# Tuning a minibinder against a Treponema glucosaminidase domain

The target is a glucosaminidase domain-containing protein from Treponema primitia, possibly just one domain of it: MITNSPPAKNTSPESSSSAAERKVPDQSPGVSPERTETFTAERTINPTVNWPLLGQGQMDAEYLASFLLKVNSAADPEFVKQLSLLYVEEAALEGVDHDVAFAQMCLETGFLRYGGLVTNDMNNFCGLGAMSPEKPGERFPTPQMGVRAQIQHLKGYATGDPLSQELVDPRYKYVRYGSAPTIEGLTGTWATDRSYAEKIVGVLQRLYTNSSVAAGQPGP

The starting design is an 86-residue minibinder: MSAEELFQKVQRYLFESGVSDRDFFNRLKDRQPPDSPIRKLIKRIIDQAKNPEQLAELAYEAAERAENDSELGREFFDAMREEIEQ

Predicted structure:
Amino acid sequence: MITNSPPAKNTSPESSSSAAERKVPDQSPGVSPERTETFTAERTINPTVNWPLLGQGQMDAEYLASFLLKVNSAADPEFVKQLSLLYVEEAALEGVDHDVAFAQMCLETGFLRYGGLVTNDMNNFCGLGAMSPEKPGERFPTPQMGVRAQIQHLKGYATGDPLSQELVDPRYKYVRYGSAPTIEGLTGTWATDRSYAEKIVGVLQRLYTNSSVAAGQPGP
Amino acid sequence: MSAEELFQKVQRYLFESGVSDRDFFNRLKDRQPPDSPIRKLIKRIIDQAKNPEQLAELAYEAAERAENDSELGREFFDAMREEIEQ
């Protein structure tokens, strides 16, 4: 009943921990040649602006953290690890795709470099309410609350289903529920930037390009 | 009820009915007497908003003024409440 937990064999070589039991044996050859290494190309993780906001992301928290730190090596590794885990956990509680939410955070914070209206002490990872120097955006007391607010805001755009966690997004009442079930709909609603959705997809493409090198996971 | 509660109900109404934010407020505006202050208020809110979230925010702020004894804010608050309670 309770599946999973103990992965038996530890430490397979970092390269691929296939999934989907068919790789039962392992990463042995016998699979298509080099194509095994490029089998991840069959996973066809090819995000587009029509990608849904609801779902489960593909990358785990360690991968997300490594991705961000590779792009911004000056970021605090312990904070990035914690933040990445928060995205996986909080998004799952509401059924939001954590890769999408993480990519949005990267775009909105400049990969945690900031430099716009929102500053790092605000714990506002998605620009909620940031409109001008006089309205620089919402502030949250902890990173968890900031991530939760972003996830709730995304859920509100994606669906009319009720939130699973207690409401902490102070701007939730301004969201037209269900008006943006895909990334495309965030342009013109979440942000006025006409290329907003494409920018999020661009971050997702970078995220998944690295995965095609590292994945040997159980198929898609 | 508070403006917060009203707006949660408005957003629920829009979701269930399928009416867009812009259509809702245009319809509300068109039901008001010509040249009335409330019709002008709603028109200004519609014209100023750059996107639906800002439209809701501006409308919320106007409705919130009912809690501060604004006669026009109260009239707007009541108009929205009546529309969604049909």

All structures and outcomes here are computational predictions, and none comes from an assay.

The site centres on the target's Arg171 to Tyr177, a stretch of basic and aromatic side chains running through a helix and its flanking loops. Nearby lie Lys135, His153, Tyr157, Gly160 and a loop from Gly188 to Thr192. The binder meets this surface mainly with helices 1 and 4.

Each round mutates the reference, the best design so far, and is compared with it. Mutations always refer to the binder.

## Round 1: E53G

E53G ranks worse and is dropped. In binder helix 4, Glu53 hydrogen-bonds to the target's His153 and Tyr157, forms a salt bridge with Arg171 and rests against Tyr174. Glycine only grazes Tyr174, so the loss probably reflects the missing carboxylate, which suits this cluster of hydrogen-bond donors and positive charge.

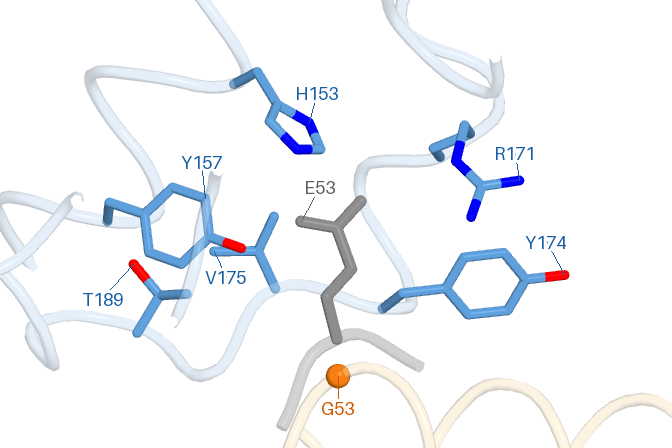
E53G near the target's His153, Tyr157, Arg171 and Tyr174, with the old side chain gray, the new one orange and target residues blue. In every panel, a dashed line is a polar contact in that particular model; a bond that most other predictions lack is treated as absent in the text.

## Round 2: F7D and D21Q

With F7D and D21Q, the modelled interaction gets much weaker, and neither is kept. Asp21, in binder helix 2, forms a salt bridge with the target's Arg176, which neutral glutamine hardly reaches. Position 7, in helix 1, only brushes the target's Lys173 as either residue, while the binder's Arg12 loses contact with target Tyr177. Either mutation could be responsible.

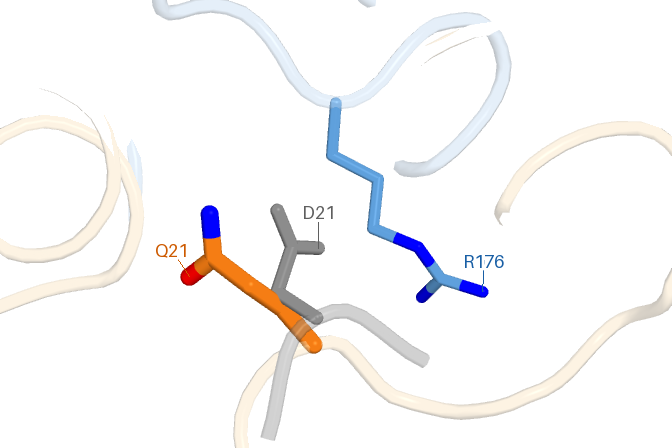
D21Q beside the target's Arg176.

## Round 3: P52V, E53Q and E61D

P52V, E53Q and E61D bring a large predicted loss and are discarded. Before these helix 4 mutations, Pro52 lightly touches the target's Tyr174 and Gly188, Glu53 holds its polar network, and Glu61 pairs with target Lys135. The mutant cannot be placed reliably on the target, so its contacts offer no explanation.

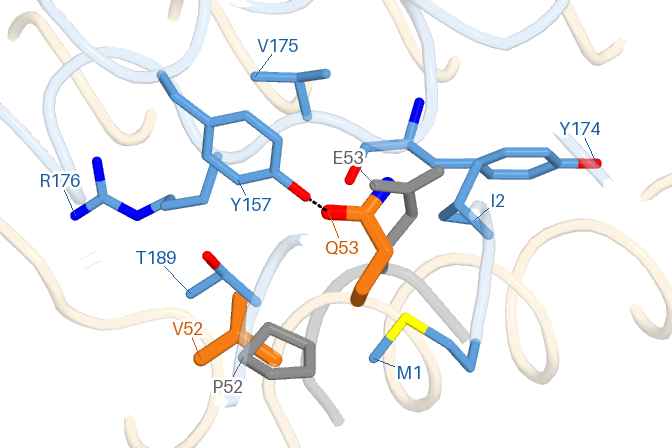
E53Q and P52V with the target's Tyr157, Tyr174 and Thr189.

## Round 4: Q11N and E53D

Q11N with E53D ranks far worse, leaving the reference unchanged. Both shorten a side chain while keeping its functional group. In helix 1, Gln11 hydrogen-bonds to the backbone of target Lys173, whereas asparagine bonds to that of Val175 and Tyr177. Asp53 retains only the bond to target Tyr157, suggesting that reach matters as well as charge, though the two effects cannot be separated.

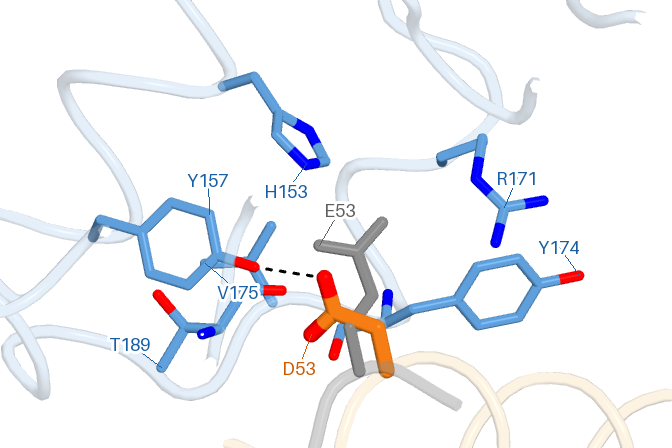
E53D among the target's His153, Tyr157, Arg171 and Tyr174.

## Round 5: F15Y and S20T

The design with F15Y and S20T is expected to be a stronger binder and becomes the reference. Near the end of helix 1, Phe15 lies against the target's Gly160 and Tyr177, and tyrosine extends this contact to Gly178. Glycines leave backbone exposed, which can suit a flat ring with a polar tip. Loop position 20 stays at the fringe of target Arg176. Tyr15 is the likelier contributor, but it is not tested alone.

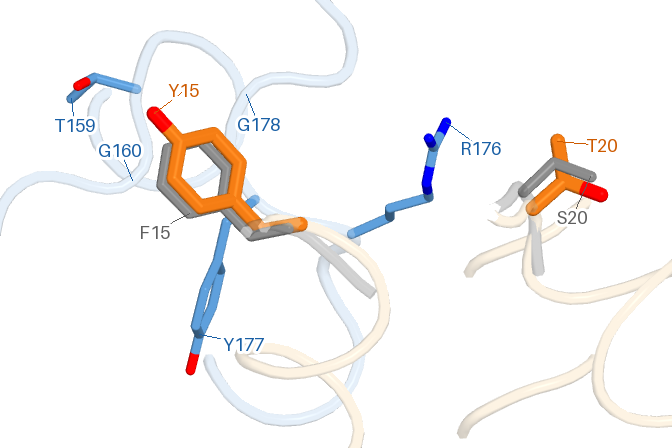
F15Y and S20T near the target's Gly160, Arg176, Tyr177 and Gly178.

## Round 6: V19M and N51L

V19M and N51L give a predicted gain, and both carry forward. In the loop before binder helix 4, Asn51 only skims the target's Gly188, Thr189 and Thr192. Leucine settles against these and Ala191, plausibly because small residues offer a shallow surface for a nonpolar side chain. The binder's Glu53 and Gln54 also gain packing against target Tyr157 and Met131, respectively. Loop position 19, however, loses its backbone hydrogen bond to target Arg176. The gain belongs to the pair.

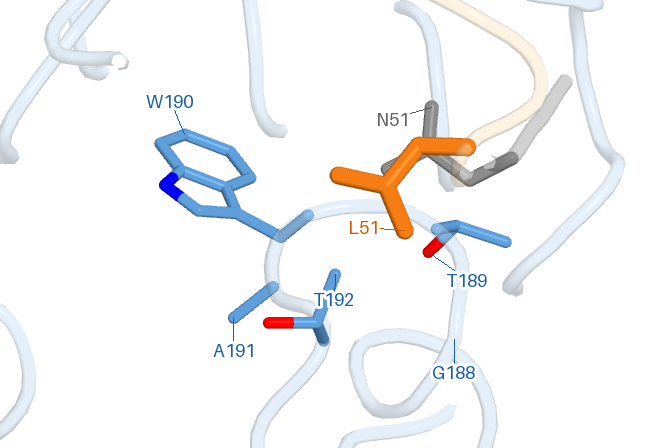
N51L at the target loop from Gly188 to Thr192.

## Round 7: T20G, E53F and E57W

Combining T20G, E53F and E57W makes the modelled interaction much weaker, so all are dropped. Phe53 trades the glutamate's polar network for contact with the target's Ile2. Trp57, also in helix 4, touches target Ile2 and Tyr174 but gives up salt bridges to Lys135 and Arg171. Gly20 remains peripheral, while the binder's Asp21 loses target Arg176. Aromatic bulk seems a poor substitute for charge pairing here.

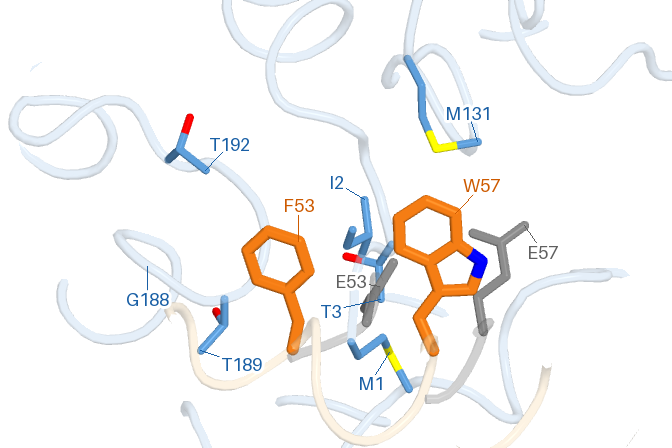
E53F and E57W with the target's Ile2, Met131 and Thr189.

## Round 8: L51W

L51W ranks about the same, so leucine stays. Of the target loop that leucine covers, tryptophan packs only against Thr192. The binder's Tyr15 gains contact with target Thr159, while its Gln54 and Glu61 lose their partners. Position 51 appears to tolerate a larger hydrophobic group without benefiting.

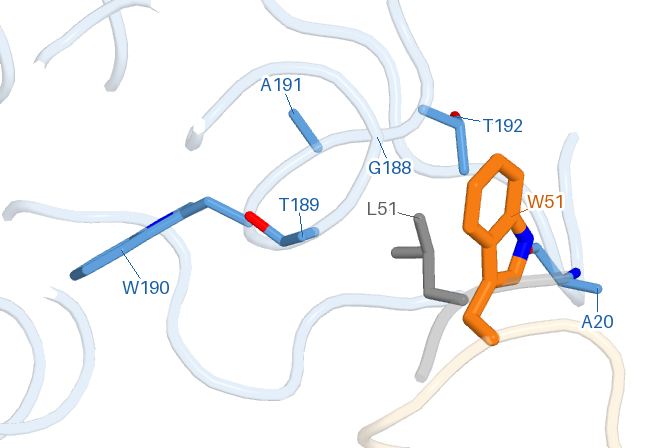
L51W beside the target's Gly188, Thr189, Ala191 and Thr192.

## Round 9: Q8M

Q8M alone produces a predicted gain and joins the reference. Gln8, in helix 1, has no consistent partner, whereas methionine lies against the target's Tyr172 and Lys173. Its flexible, nonpolar chain probably suits the aromatic ring and the lysine's hydrocarbon stem. The backbones of binder Gly18 and Met19 gain hydrogen bonds to target Arg176, while binder Asp21 loses its salt bridge there, which therefore looks dispensable.

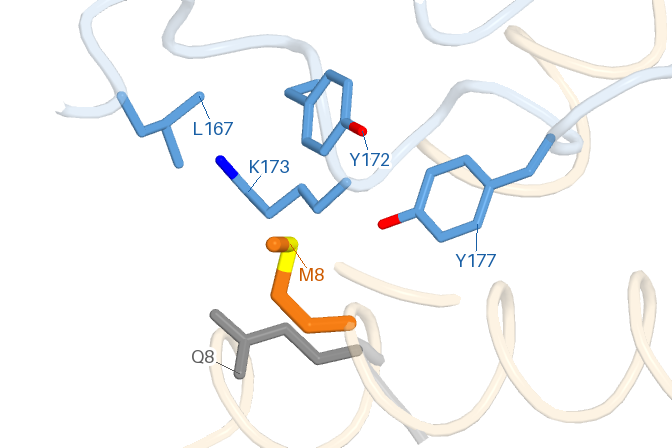
Q8M near the target's Leu167, Tyr172 and Lys173.

## Round 10: Y15T and A56M

A much weaker binder is expected from Y15T and A56M, and neither is retained. Threonine gives up the ring's contacts with the target's Gly160, Tyr177 and Gly178, and binder Glu4 and Met8 lose their hold on target Lys173. In helix 4, Met56 meets target Tyr174 as alanine does. Losing the ring is a plausible cause, although the added bulk at 56 may contribute.

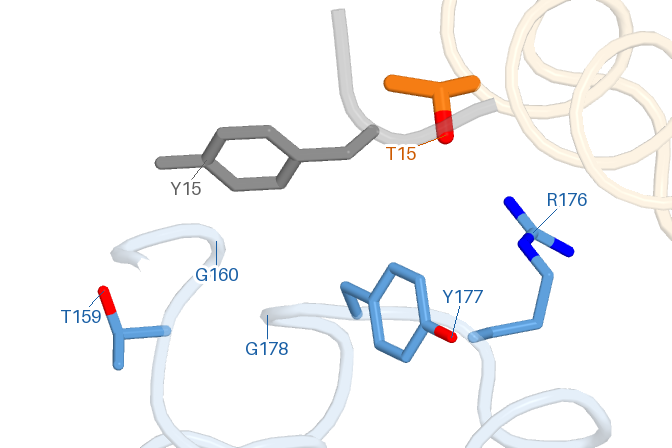
Y15T beside the target's Gly160, Tyr177 and Gly178.

## Round 11: Q11M and E57W

Q11M plus E57W ranks far worse and is set aside. Met11 touches the target's Tyr174 and Tyr177 but cannot reproduce glutamine's hydrogen bond to the Lys173 backbone. Trp57 lies against target Met131, Lys135 and Tyr174 without glutamate's salt bridges. Both exchange polar pairing for nonpolar contact, apparently a poor trade in at least one place.

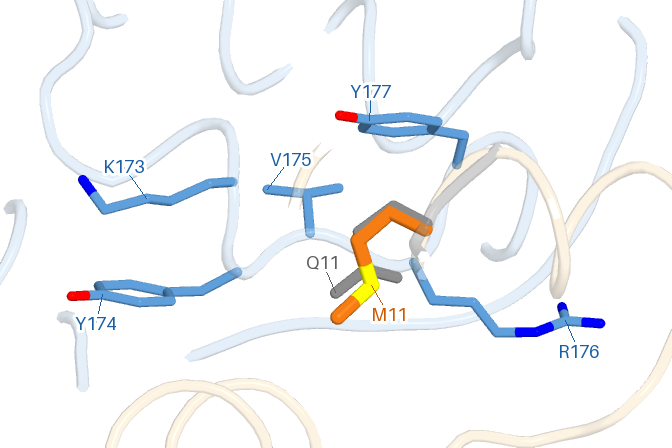
Q11M along the target's Lys173 to Tyr177.

## Round 12: K50A

K50A leaves the modelled interaction essentially unchanged and is not adopted. Neither lysine nor alanine at this binder loop position makes lasting contact with the target, which likely explains the indifference.

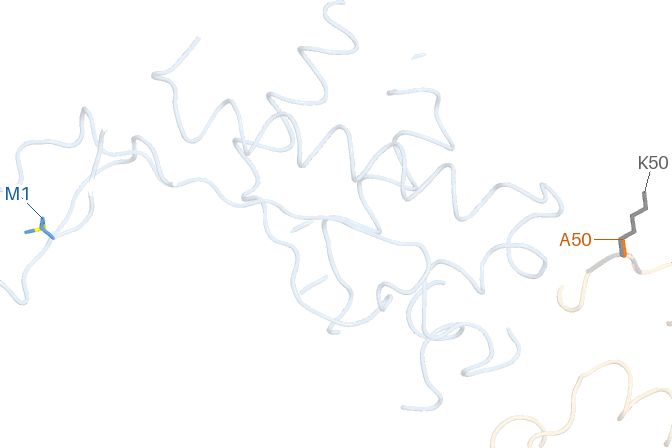
K50A with the target's Met1.

## Round 13: G18W and E53L

G18W and E53L cause a large predicted loss, and the reference stands. Trp18, in the loop after helix 1, loses glycine's backbone hydrogen bond to the target's Arg176. Leu53 keeps contact with target Tyr174 but has no polar group for His153, Tyr157 or Arg171. The binder also shifts on the target, consistent with losing attachment points at separate parts of the site.

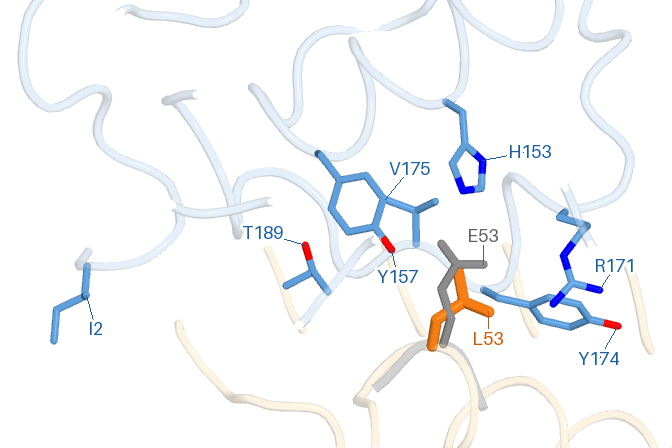
E53L near the target's His153, Tyr157, Arg171 and Tyr174.

## Round 14: E57D

With E57D the design ranks about level, so glutamate remains. Aspartate loses the salt bridge to the target's Lys135 but keeps the one to Arg171, along with contact with Tyr174. This suggests that position 57 tolerates a shorter side chain when the charge is preserved.

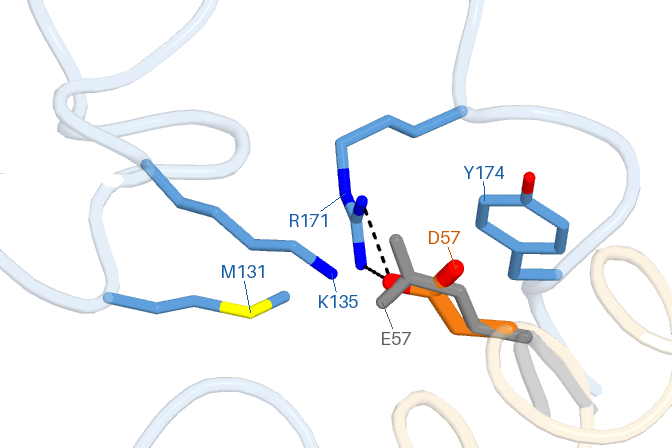
E57D among the target's Lys135, Arg171 and Tyr174.

## Round 15: F7M, E16N and D21T

The modelled interaction gets stronger with F7M, E16N and D21T, making this the new reference. Met7, like phenylalanine, only brushes the target's Lys173. Position 16, in helix 1, has no regular partner before or after, and Thr21 makes less contact with target Arg176 than aspartate. The binder's Gln11 gains a hydrogen bond to the backbone of target Tyr174, but the mutated residues' own contacts do not explain the gain.

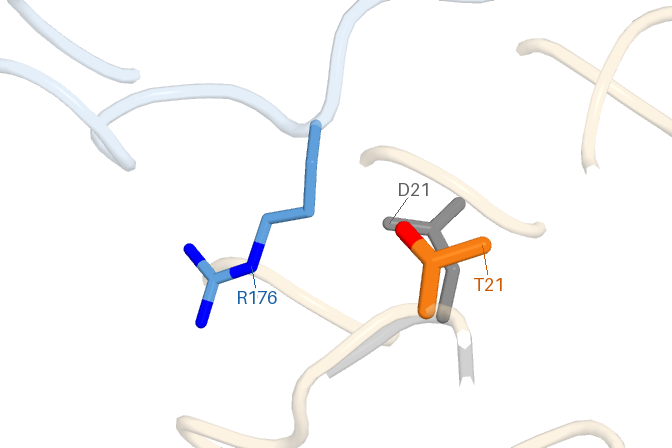
D21T beside the target's Arg176.

## Round 16: M7K

M7K is expected to give a much weaker binder and is rejected. In place of methionine's light contact, lysine puts a positive charge near the target's Lys173. Binder Glu4 and Met8 lose contact with that residue, and binder Gln11 exchanges its bond to the target's Tyr174 backbone for one to Val175. Repulsion is a likely factor. Since aspartate here also accompanied a loss in round 2, the position may favor an uncharged, hydrophobic side chain.

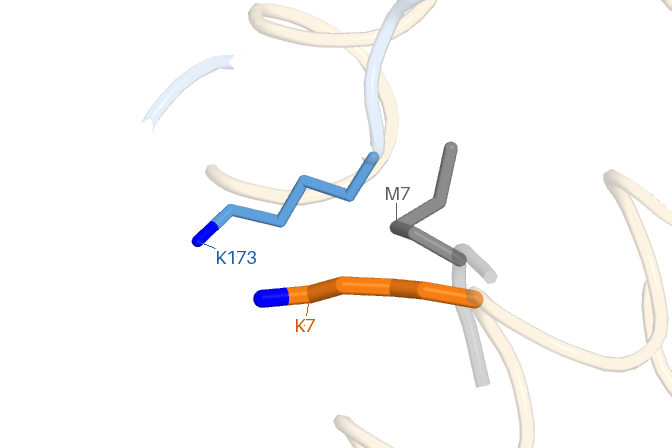
M7K next to the target's Lys173.

## Round 17: E4D

E4D brings no clear predicted gain or loss, and Glu4 is retained. Both acids rest against the target's Lys173 from the start of binder helix 1, so side-chain length seems to matter little here.

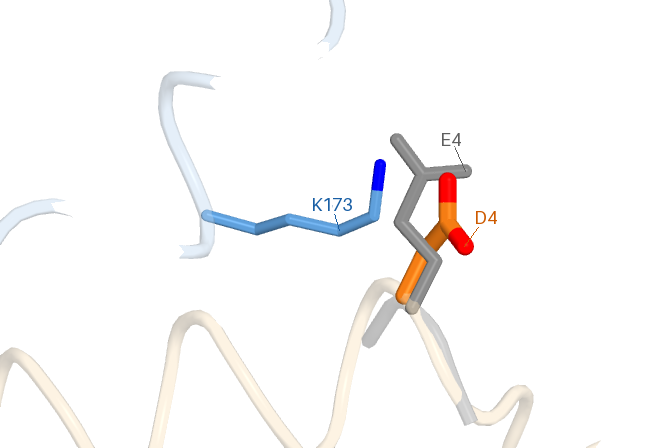
E4D next to the target's Lys173.

## Round 18: E4K, L14I and E57Q

Together, E4K, L14I and E57Q rank far worse and are not kept. Lys4 loses contact with the target's Lys173. Ile14, in helix 1, loses leucine's packing and backbone hydrogen bond with target Arg176, and Gln57 loses target Lys135, Arg171 and Tyr174. The whole binder shifts. Removing acids that face a basic surface is a plausible cause, but no mutation is isolated.

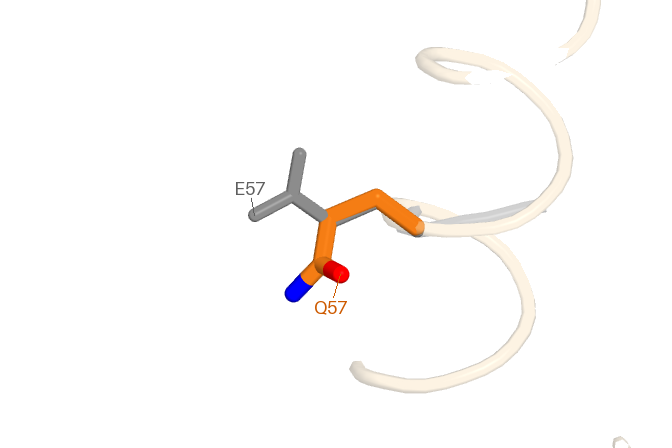
E57Q, with the old binder laid onto the new pose and no target residue close enough to be drawn.

## What this target wants from a binder

The best design overall comes from round 15: MSAEELMMKVQRYLYNSGMTTRDFFNRLKDRQPPDSPIRKLIKRIIDQAKLPEQLAELAYEAAERAENDSELGREFFDAMREEIEQ

It carries F7M, Q8M, F15Y, E16N, V19M, S20T, D21T and N51L. It ranks far better than the start, and its interface is predicted with confidence.

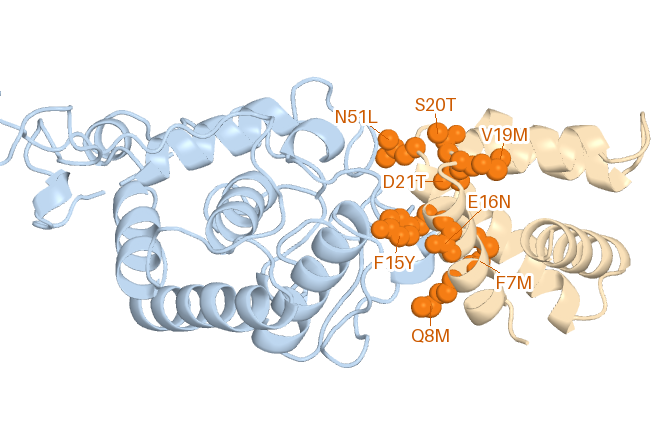
The final complex, with the target pale blue, the binder pale orange and side chains that differ from the start as orange spheres.

On binder helix 4, the predictions favor acids facing the target's polar and basic residues. Glu53 reaches His153, Tyr157 and Arg171, and every design replacing it ranks lower. Position 57 accepts either acid against Arg171, while Glu61 pairs with Lys135. The binder's Ala56 and Tyr60 rest on target Tyr174.

On helix 1, they favor methionine at 8 against the target's Leu167, Tyr172 and Lys173, glutamine at 11 for backbone hydrogen bonds, and tyrosine at 15 over Gly160, Tyr177 and Gly178. Either acid serves at 4. The backbones of binder positions 14, 18 and 19 hold target Arg176, and a hydrophobic residue at 51 meets the target loop around Thr189. Among these helix 1 and loop choices, only the benefit of Met8 is shown in isolation.

The predictions argue most directly against glycine at 53 and lysine at 7, beside target Lys173. Less certainly, because the mutations came in combination, they disfavor removing the ring at 15 or replacing the polar side chains at 11, 53 and 57 with hydrophobic ones.